The target is a MORN repeat protein from Flavobacteriaceae.

Target sequence: MLMYSQHTQRFKNLTKVLEKTEVKTDTIFYSNDKPKFITVRTKFEYDGGIVKTNIGTTHVFYRNGRIARITQIDEFGNYLNEKLFDRKGNLTEERITTEIDNRAENIEDYLESESFGDFKKTINYYKFSRKTKSWYKYKEEFLNLINRKFEETQKVLNENGQIIEIKTKSYAE

Starting minibinder: MSKRFSYFEFIFYKKNEKGEEEQATYTISYAGGFVKDIQSGAELSDEEELKIQLAADELIEKLRRQ

A model of the two together, with the target as the first chain:
């Protein structure tokens, strides 16, 4: 069971009135009948319409049947964790959400607009070193979206795990 | 390449029961690593929605990797 420690108190208060009305597992297949995309979907109904989202676990596969991507999703459609793999099964990227917040003052604004979303995320990137014959983290990103201002810090690492570059960017969304 | 992703709108035209074209808009919000599907206009089938979602996911990943 996923813990929602990533949810701020504001996010919890905002979303406590939401209840899922339908939960369904859906699959798309390759032409060779192997799964391509497996997800769990739910919907929220409100006066303005219907909002549908993915929850739980989403799987994306390569045509050869190996996993390409696994995504863990909370009950409201927020990504919690993602792992991405190459066709040979090596982990190439890991995305970790550390904070989920939302500035909407009511559930209708939450459901109808993306402009109130705030988050913090870490992304780890891995590649193979022919020098050391091993996989290593070559880049680390820290991403914050706070009140429509996007901040990004990148750390580039060498094969010995030493940081060789740090870049910080910020811009309005 | 910009790493800013607010949302993607997919605009479709489908015939309604009267034979008239209706605009359908399917919006996928992607604020910082989550997806929230917002649907308006003509109704989309579950299969249509999933295909759009997968296409949007592929596009998002392509843009991230520039």
């Amino acid at each position: 069971m996923l813990m929602y420690s990533q949810h701020t108190q504001r996010f919890k208060n905002l979303t406590k009135v939401l209840e899922k009305t339908e939960v369904k597992t859906d699959t798309i297949f390759y032409s060779n009948d192997k799964p391509k995309f497996i997800t769990v979907r739910t919907k929220f109904e409100y006066d303005g319409g219907i909002v549908k989202t993915n929850i739980g676990t989403t799987h994306v596969f390569y045509r050869n049947g190996r996993i390409a991507r696994i995504t863990q999703i909370d009950e409201f459609g927020n990504y919690l964790n993602e792992k991405l793999f190459d066709r040979k099964g090596n982990l190439t990227e890991e995305r970790i959400t550390t904070e989920i917040d939302n500035r909407a003052e009511n559930i209708e604004d939450y459901l109808e607009s993306e402009s109130f979303g705030d988050f913090k995320k870490t992304i780890n990137y891995y590649k193979f070193s022919r020098k050391t014959k091993s996989w290593y983290k070559y880049k680390e990103e820290f991403l914050n979206l706070i009140n429509r201002k996007f901040e990004e810090t990148q750390k580039v690492l060498n094969e010995n795990g030493q940081i060789i570059e740090i870049k910080t960017k910020s811009y309005a969304e | 390449m910009s790493k800013r992703f607010s949302y993607f709108e997919f605009i479709f035209y489908k015939k309604n029961e009267k034979g008239e074209e209706e605009q359908a808009t399917y919006t996928i919000s992607y604020a910082g690593g989550f997806v929230k599907d917002i649907q308006s206009g003509a109704e989309l089938s579950d299969e249509e929605e999933l295909k759009i979602q997968l296409a949007a996911d592929e596009l998002i990943e392509k843009l991230r990797r520039q």

The structures here are computed, not measured, so every effect on binding is a prediction.

## Mutant 1

The first edits are E22->V/Q53->L/K62->E. Binder Q53, in the helix, hydrogen-bonds to target N54; the other two make no lasting contact. By the model, the mutant is about as likely to bind as the start, which remains the running best. L53 rests against target R41, perhaps an even trade for the hydrogen bond.

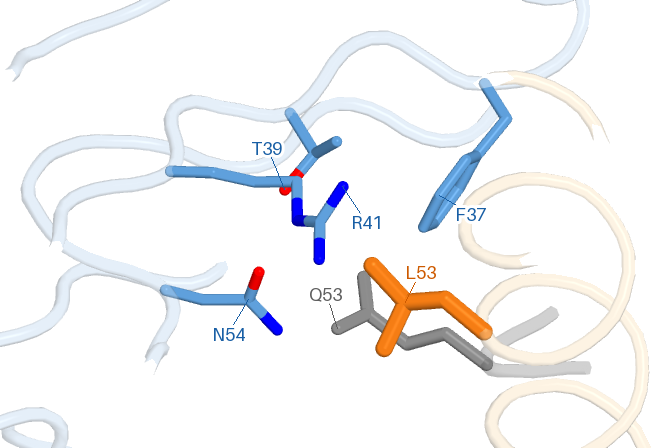
Q53->L near target F37, R41 and N54, with the old side chain gray, the new one orange and the target's residues blue. Dashes in these pictures mark polar contacts in a single prediction; only those that persist from model to model count as bonds in the text.

## Mutant 2

In V35->I/D57->F, binder V35 has a backbone hydrogen bond to target T53, and D57 a salt bridge to target R69. Predicted binding is essentially unchanged. I35 only grazes the target, while F57 packs against target F37 and Y79, which may offset the lost polar contacts.

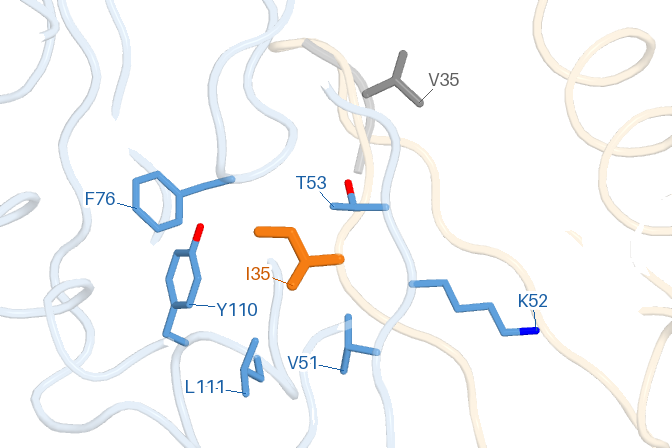
V35->I near target V51, K52 and T53, with the old binder overlaid on the new pose.

## Mutant 3

Next is I38->L/L54->M. Binder I38 has no stable partner, and L54 lies against target K36 and F37. The model finds binding no more or less likely. L38 reaches target V51 and M54 adds target I28, but these conservative swaps are not kept.

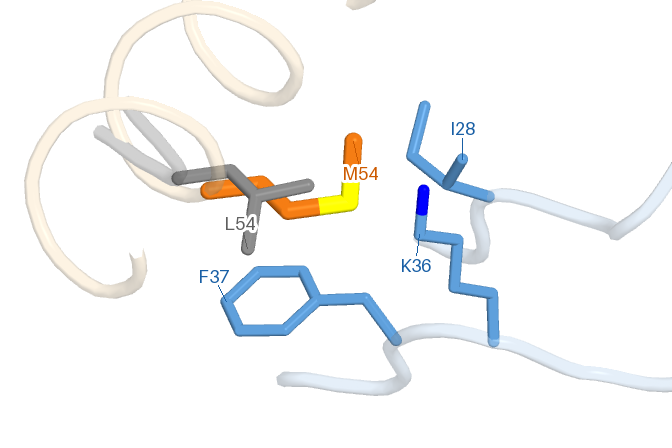
L54->M beside target I28, K36 and F37.

## Mutant 4

S29->N/F34->E changes two strand residues: binder S29 brushes target E114, and F34 brushes target G77 and N78. This mutant is less likely to bind, by the model. It has no reliable pose to inspect, though an acid near target E114 could be unwelcome.

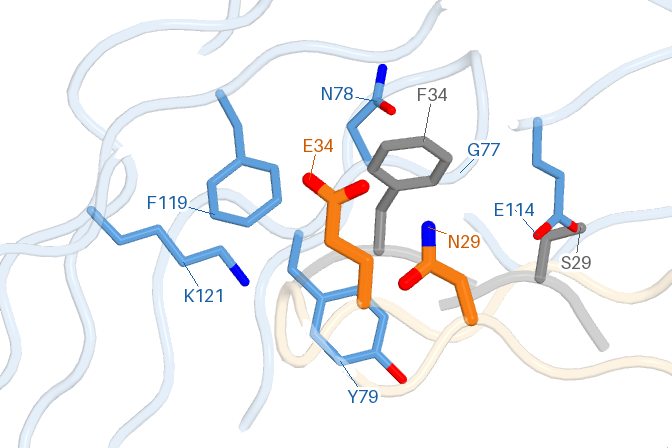
F34->E/S29->N with target G77, N78 and E114.

## Mutant 5

With R4->F/D37->R, the binder gives up a loop arginine lying on target Y171 and a strand aspartate that pairs with target R41 and touches K52. The model rates it more likely to bind, making it the running best. F4 packs against target I123 and L143, while R37 bonds backbone to backbone with target K52 and hydrogen-bonds to N54. Either the hydrophobic cover or the added strand pairing could be responsible.

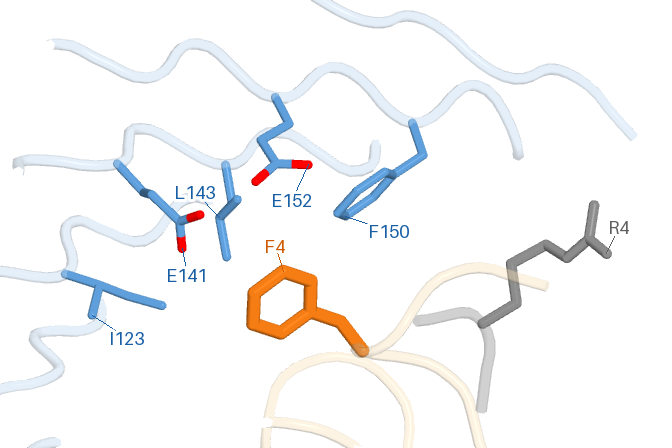
R4->F near target I123, L143 and F150, with the old binder overlaid on the new pose.

## Mutant 6

The edits are A31->I/G32->E/L54->Q. Binder A31 skims target E114 and F119, G32's backbone bonds to target K121, and L54 covers target I28, K36 and F37. Binding becomes far less likely in the model. I31 and E32 both pack on target F119, and E32 pairs with target R95, but Q54 retains only I28. A polar group on that greasy patch is one suspect among three edits.

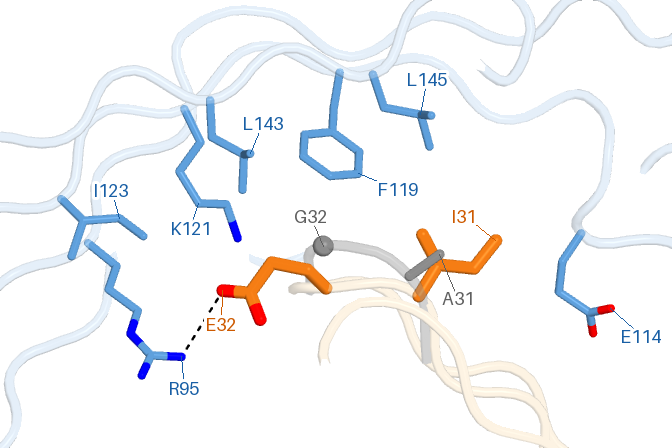
G32->E/A31->I among target R95, E114, F119 and K121.

## Mutant 7

V35->I/K36->R alters neighbors on the binder's third strand. V35 contacts target T53 and Y79; K36 hydrogen-bonds to the backbone of target Y110 and S113 and touches L111 and E114. The predicted chance of binding holds level. I35 keeps the same contacts, and R36 adds target V51 and a bond to L111's backbone, apparently doing much the same job as lysine.

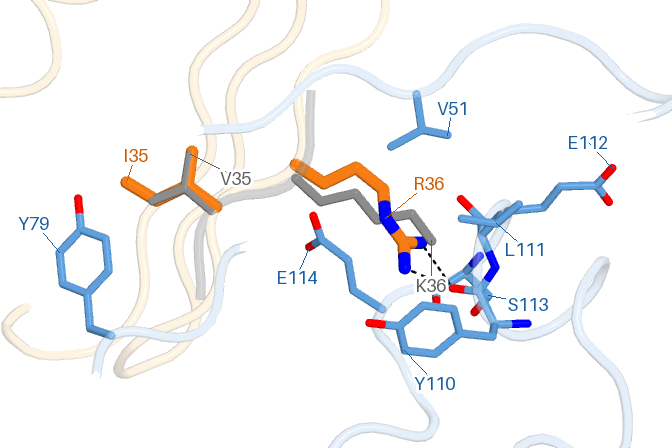
K36->R/V35->I with target V51, Y79 and Y110 through E114.

## Mutant 8

S2->N/K36->R pairs the same lysine swap with a change at binder S2, which grazes target F150. By the model, it is about as likely to bind as the running best. N2 has no steady partner, and R36 bonds to the backbone of target Y110 and L111, again looking like a fair substitute.

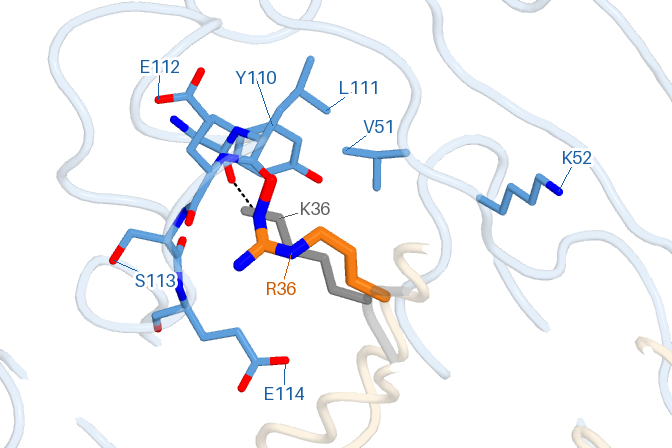
K36->R near target V51, Y110 and L111.

## Mutant 9

In G32->E/K36->R/Q53->I, the outgoing binder residues bond to target K121, the Y110 and S113 backbone, and N54, respectively. This one is more likely to bind, by the model, and becomes the running best. E32 packs against target F119 and K121, R36 forms a salt bridge with target E114, and I53 covers target F37 and R41. Since K36->R made no difference twice, the other edits or the combination probably matter. G32->E also looks less guilty for mutant 6.

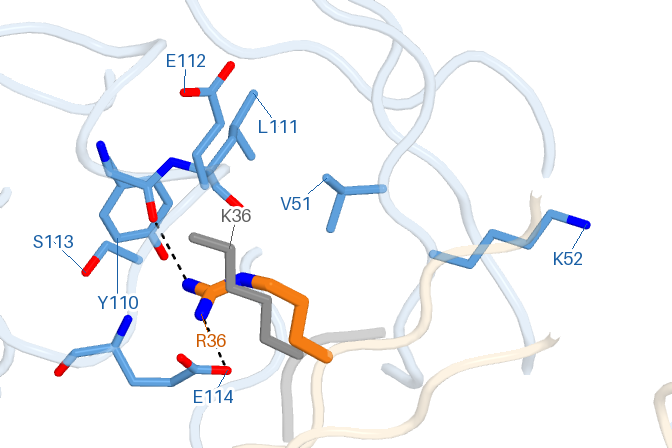
K36->R near target V51, Y110 and E114.

## Mutant 10

R36->Y/L50->F replaces the binder arginine that holds target V51, Y110 and E114, and a helix leucine lying on target D26 and I28. The model judges binding less likely. Y36 loses those contacts and only skims target K52 to N54, while F50 trades target I28 for R41. Losing the positive charge beside E114 is a plausible cause.

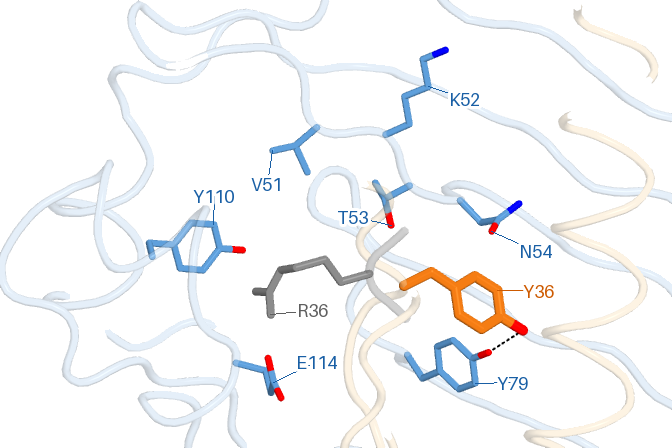
R36->Y with target K52, T53, Y110 and E114.

## Mutant 11

R36->E/L54->A changes that same arginine and the binder leucine spanning target I28, K36 and F37. The mutant comes out less likely to bind in the model. E36 sits near the like-charged target E114, and A54 reaches only F37. The pose shifts, breaking backbone bonds to target K52, T53 and Y79. Repulsion and thinner packing may both contribute.

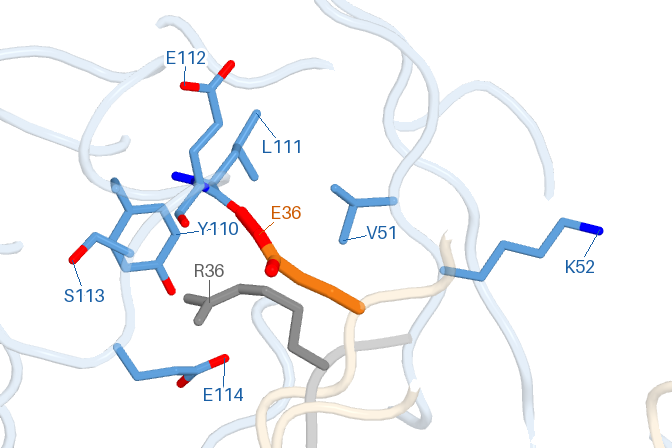
R36->E near target E112 and E114.

## Mutant 12

Here the edits are F34->Y/D57->R. Binder F34 lightly touches target G77 to Y79, while D57 packs on target F37 and pairs with R69. By the model, binding is far less likely. Y34 hydrogen-bonds to target E114, and R57 to target T71 and Y79, but R57 also puts a positive charge beside R69. Repulsion could explain why this fares worse than the uncharged phenylalanine of mutant 2.

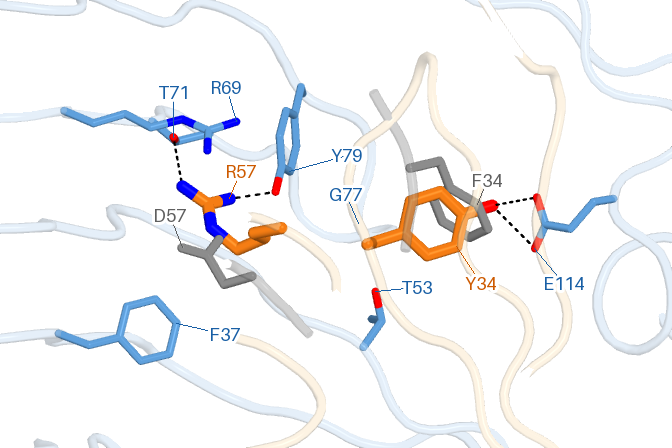
D57->R/F34->Y with target R69, T71, Y79 and E114.

## Mutant 13

R36->K/E61->W restores the binder's lysine opposite target Y110 and E114, and replaces a helix glutamate that pairs with target R69 and R95. The modeled likelihood of binding falls sharply. K36 still bonds to the target backbone, whereas W61 packs on target R69 and L84 with neither salt bridge. Lysine served well earlier, so E61->W is the likelier cause.

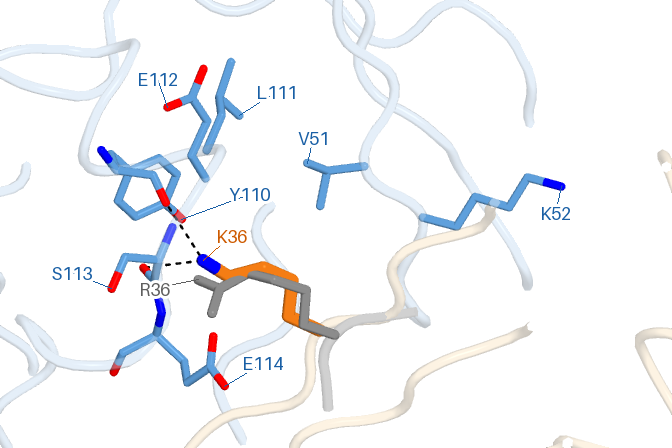
R36->K near target Y110, S113 and E114.

## Mutant 14

F34->R/I38->F changes two loosely engaged binder strand residues, F34 by target G77 to Y79 and I38 by target I50 and V51. The model considers this more likely to bind, so it takes over as the running best. R34 forms a salt bridge with target E114, and F38 packs on target V51. Both may help, and a preference for positive charge at 34 would fit mutant 4.

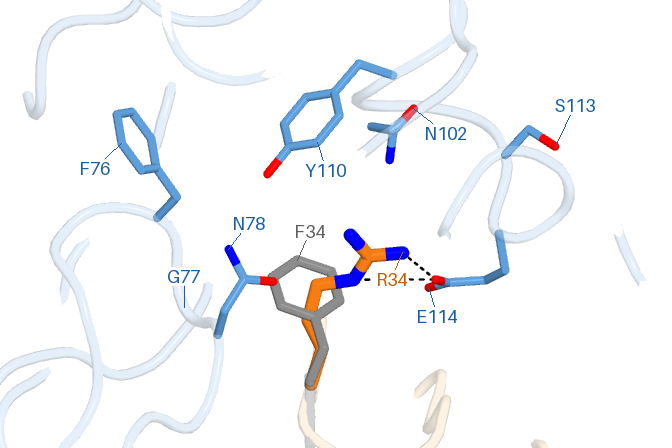
F34->R with target G77, N78 and E114.

## Mutant 15

In F4->S/R65->E, binder F4 lies on target L143, F150 and Y171, and R65 sits near the like-charged target R95. Binding is predicted to be less likely. S4 just grazes F150, and E65 finds no steady partner. The lost aromatic packing probably outweighs any relief from repulsion.

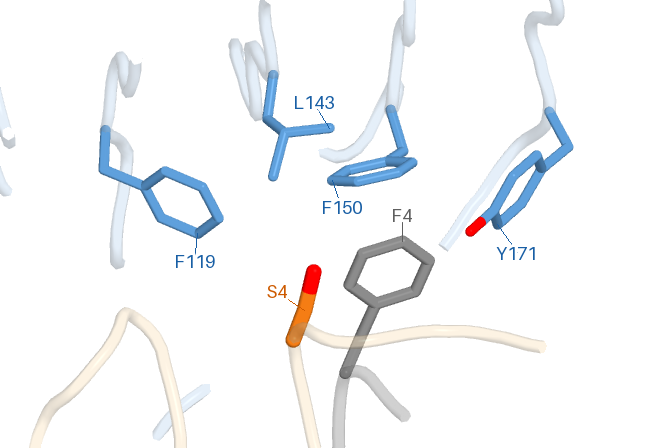
F4->S near target L143, F150 and Y171.

## Mutant 16

K3->R/S29->N replaces binder K3, paired with target E152, and S29, hydrogen-bonded to target E114. By the model, the mutant is more likely to bind, and it is the new running best. R3 keeps E152 and adds a salt bridge to target E141 and a hydrogen bond to Y125, while N29 simply rests on E114. Arginine's broader bonding is the likelier source of the gain. Seeing N29 tolerated also points toward F34->E in mutant 4.

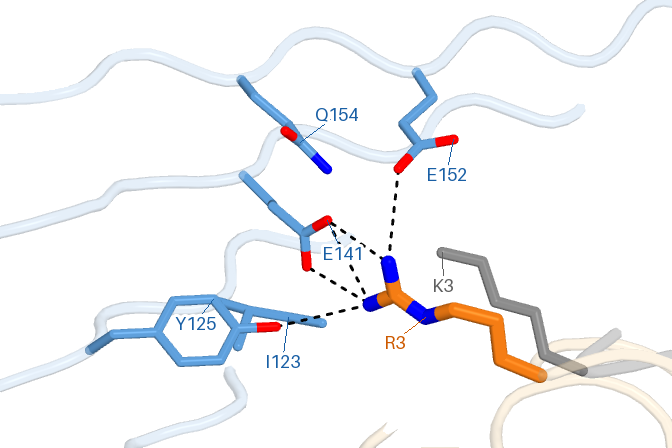
K3->R among target Y125, E141 and E152.

## Mutant 17

L54->Q/D57->H edits the binder helix where L54 covers target I28, K36 and F37, and D57 touches F37 and pairs with target R69. The model makes this one less likely to bind. Q54 keeps all three neighbors, and H57 keeps F37 but loses the salt bridge. That loss was tolerated in mutant 2, so glutamine's polarity may matter, as suspected in mutant 6.

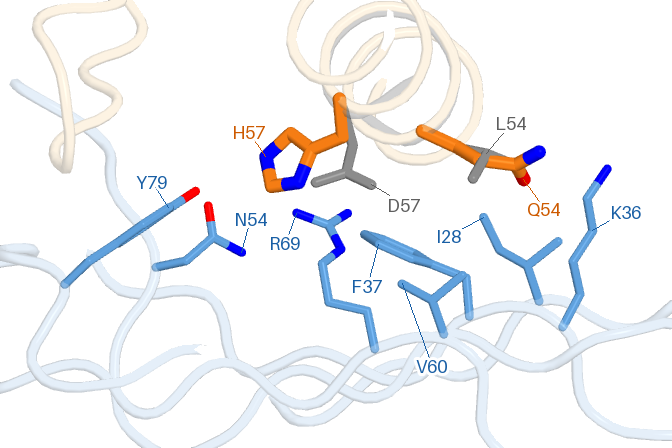
L54->Q/D57->H with target I28, K36, F37 and R69.

## Mutant 18

D46->S/E61->S removes two acids from the binder helix: D46 pairs with target K24 and R41, and E61 with target R69 and R95. The result is far less likely to bind, by the model. S46 hydrogen-bonds to target D26 and R41, but S61 has no lasting contact. Lost charge pairing is the likely reason, echoing mutant 13.

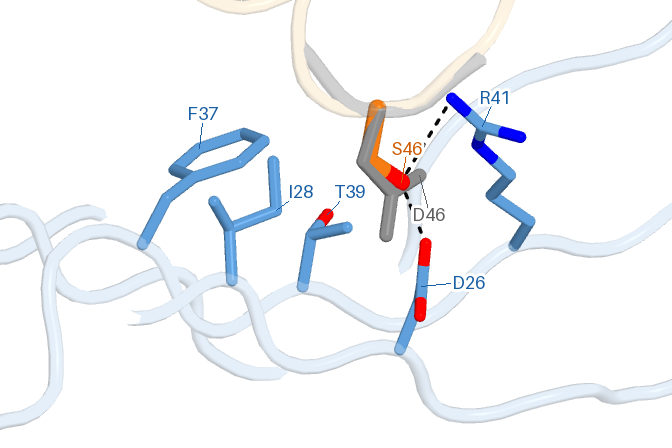
D46->S near target D26, I28 and R41, with the old binder overlaid on the new pose.

## What this target wants

Mutant 16 is the best overall, carrying the edits of mutants 5, 9 and 14 along with its own. By the model, it is far more likely to bind than the start, and its interface is confidently predicted.

Final sequence: MSRFFSYFEFIFYKKNEKGEEEQATYTINYAEGRVRRFQSGAELSDEEELKIILAADELIEKLRRQ

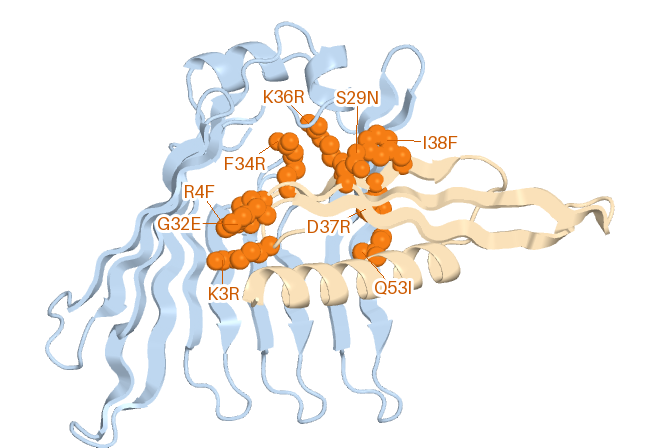
The final complex, with the target pale blue, the binder pale orange and side chains that differ from the start as orange spheres.

Although no edit was tested alone, the predictions favor a binder whose third strand bonds through the backbone of G33, V35 and R37 to target Y79, T53 and K52. They favor positive side chains at binder 34 and 36 beside target E114, and arginine at 3 facing target E141 and E152. The helix suits the opposite charge, with binder D46, E49, D57 and E61 meeting target K24, R41, K52, R69 and R95.

The favored hydrophobic contacts are binder F4 on target L143 and F150, F38 on target V51, and L50, I53 and L54 around target I28 and F37. On the binder, the predictions argue against acids at 34 or 36, tyrosine at 36, arginine at 57, small or polar residues at 4 and 54, and giving up the glutamate at 61.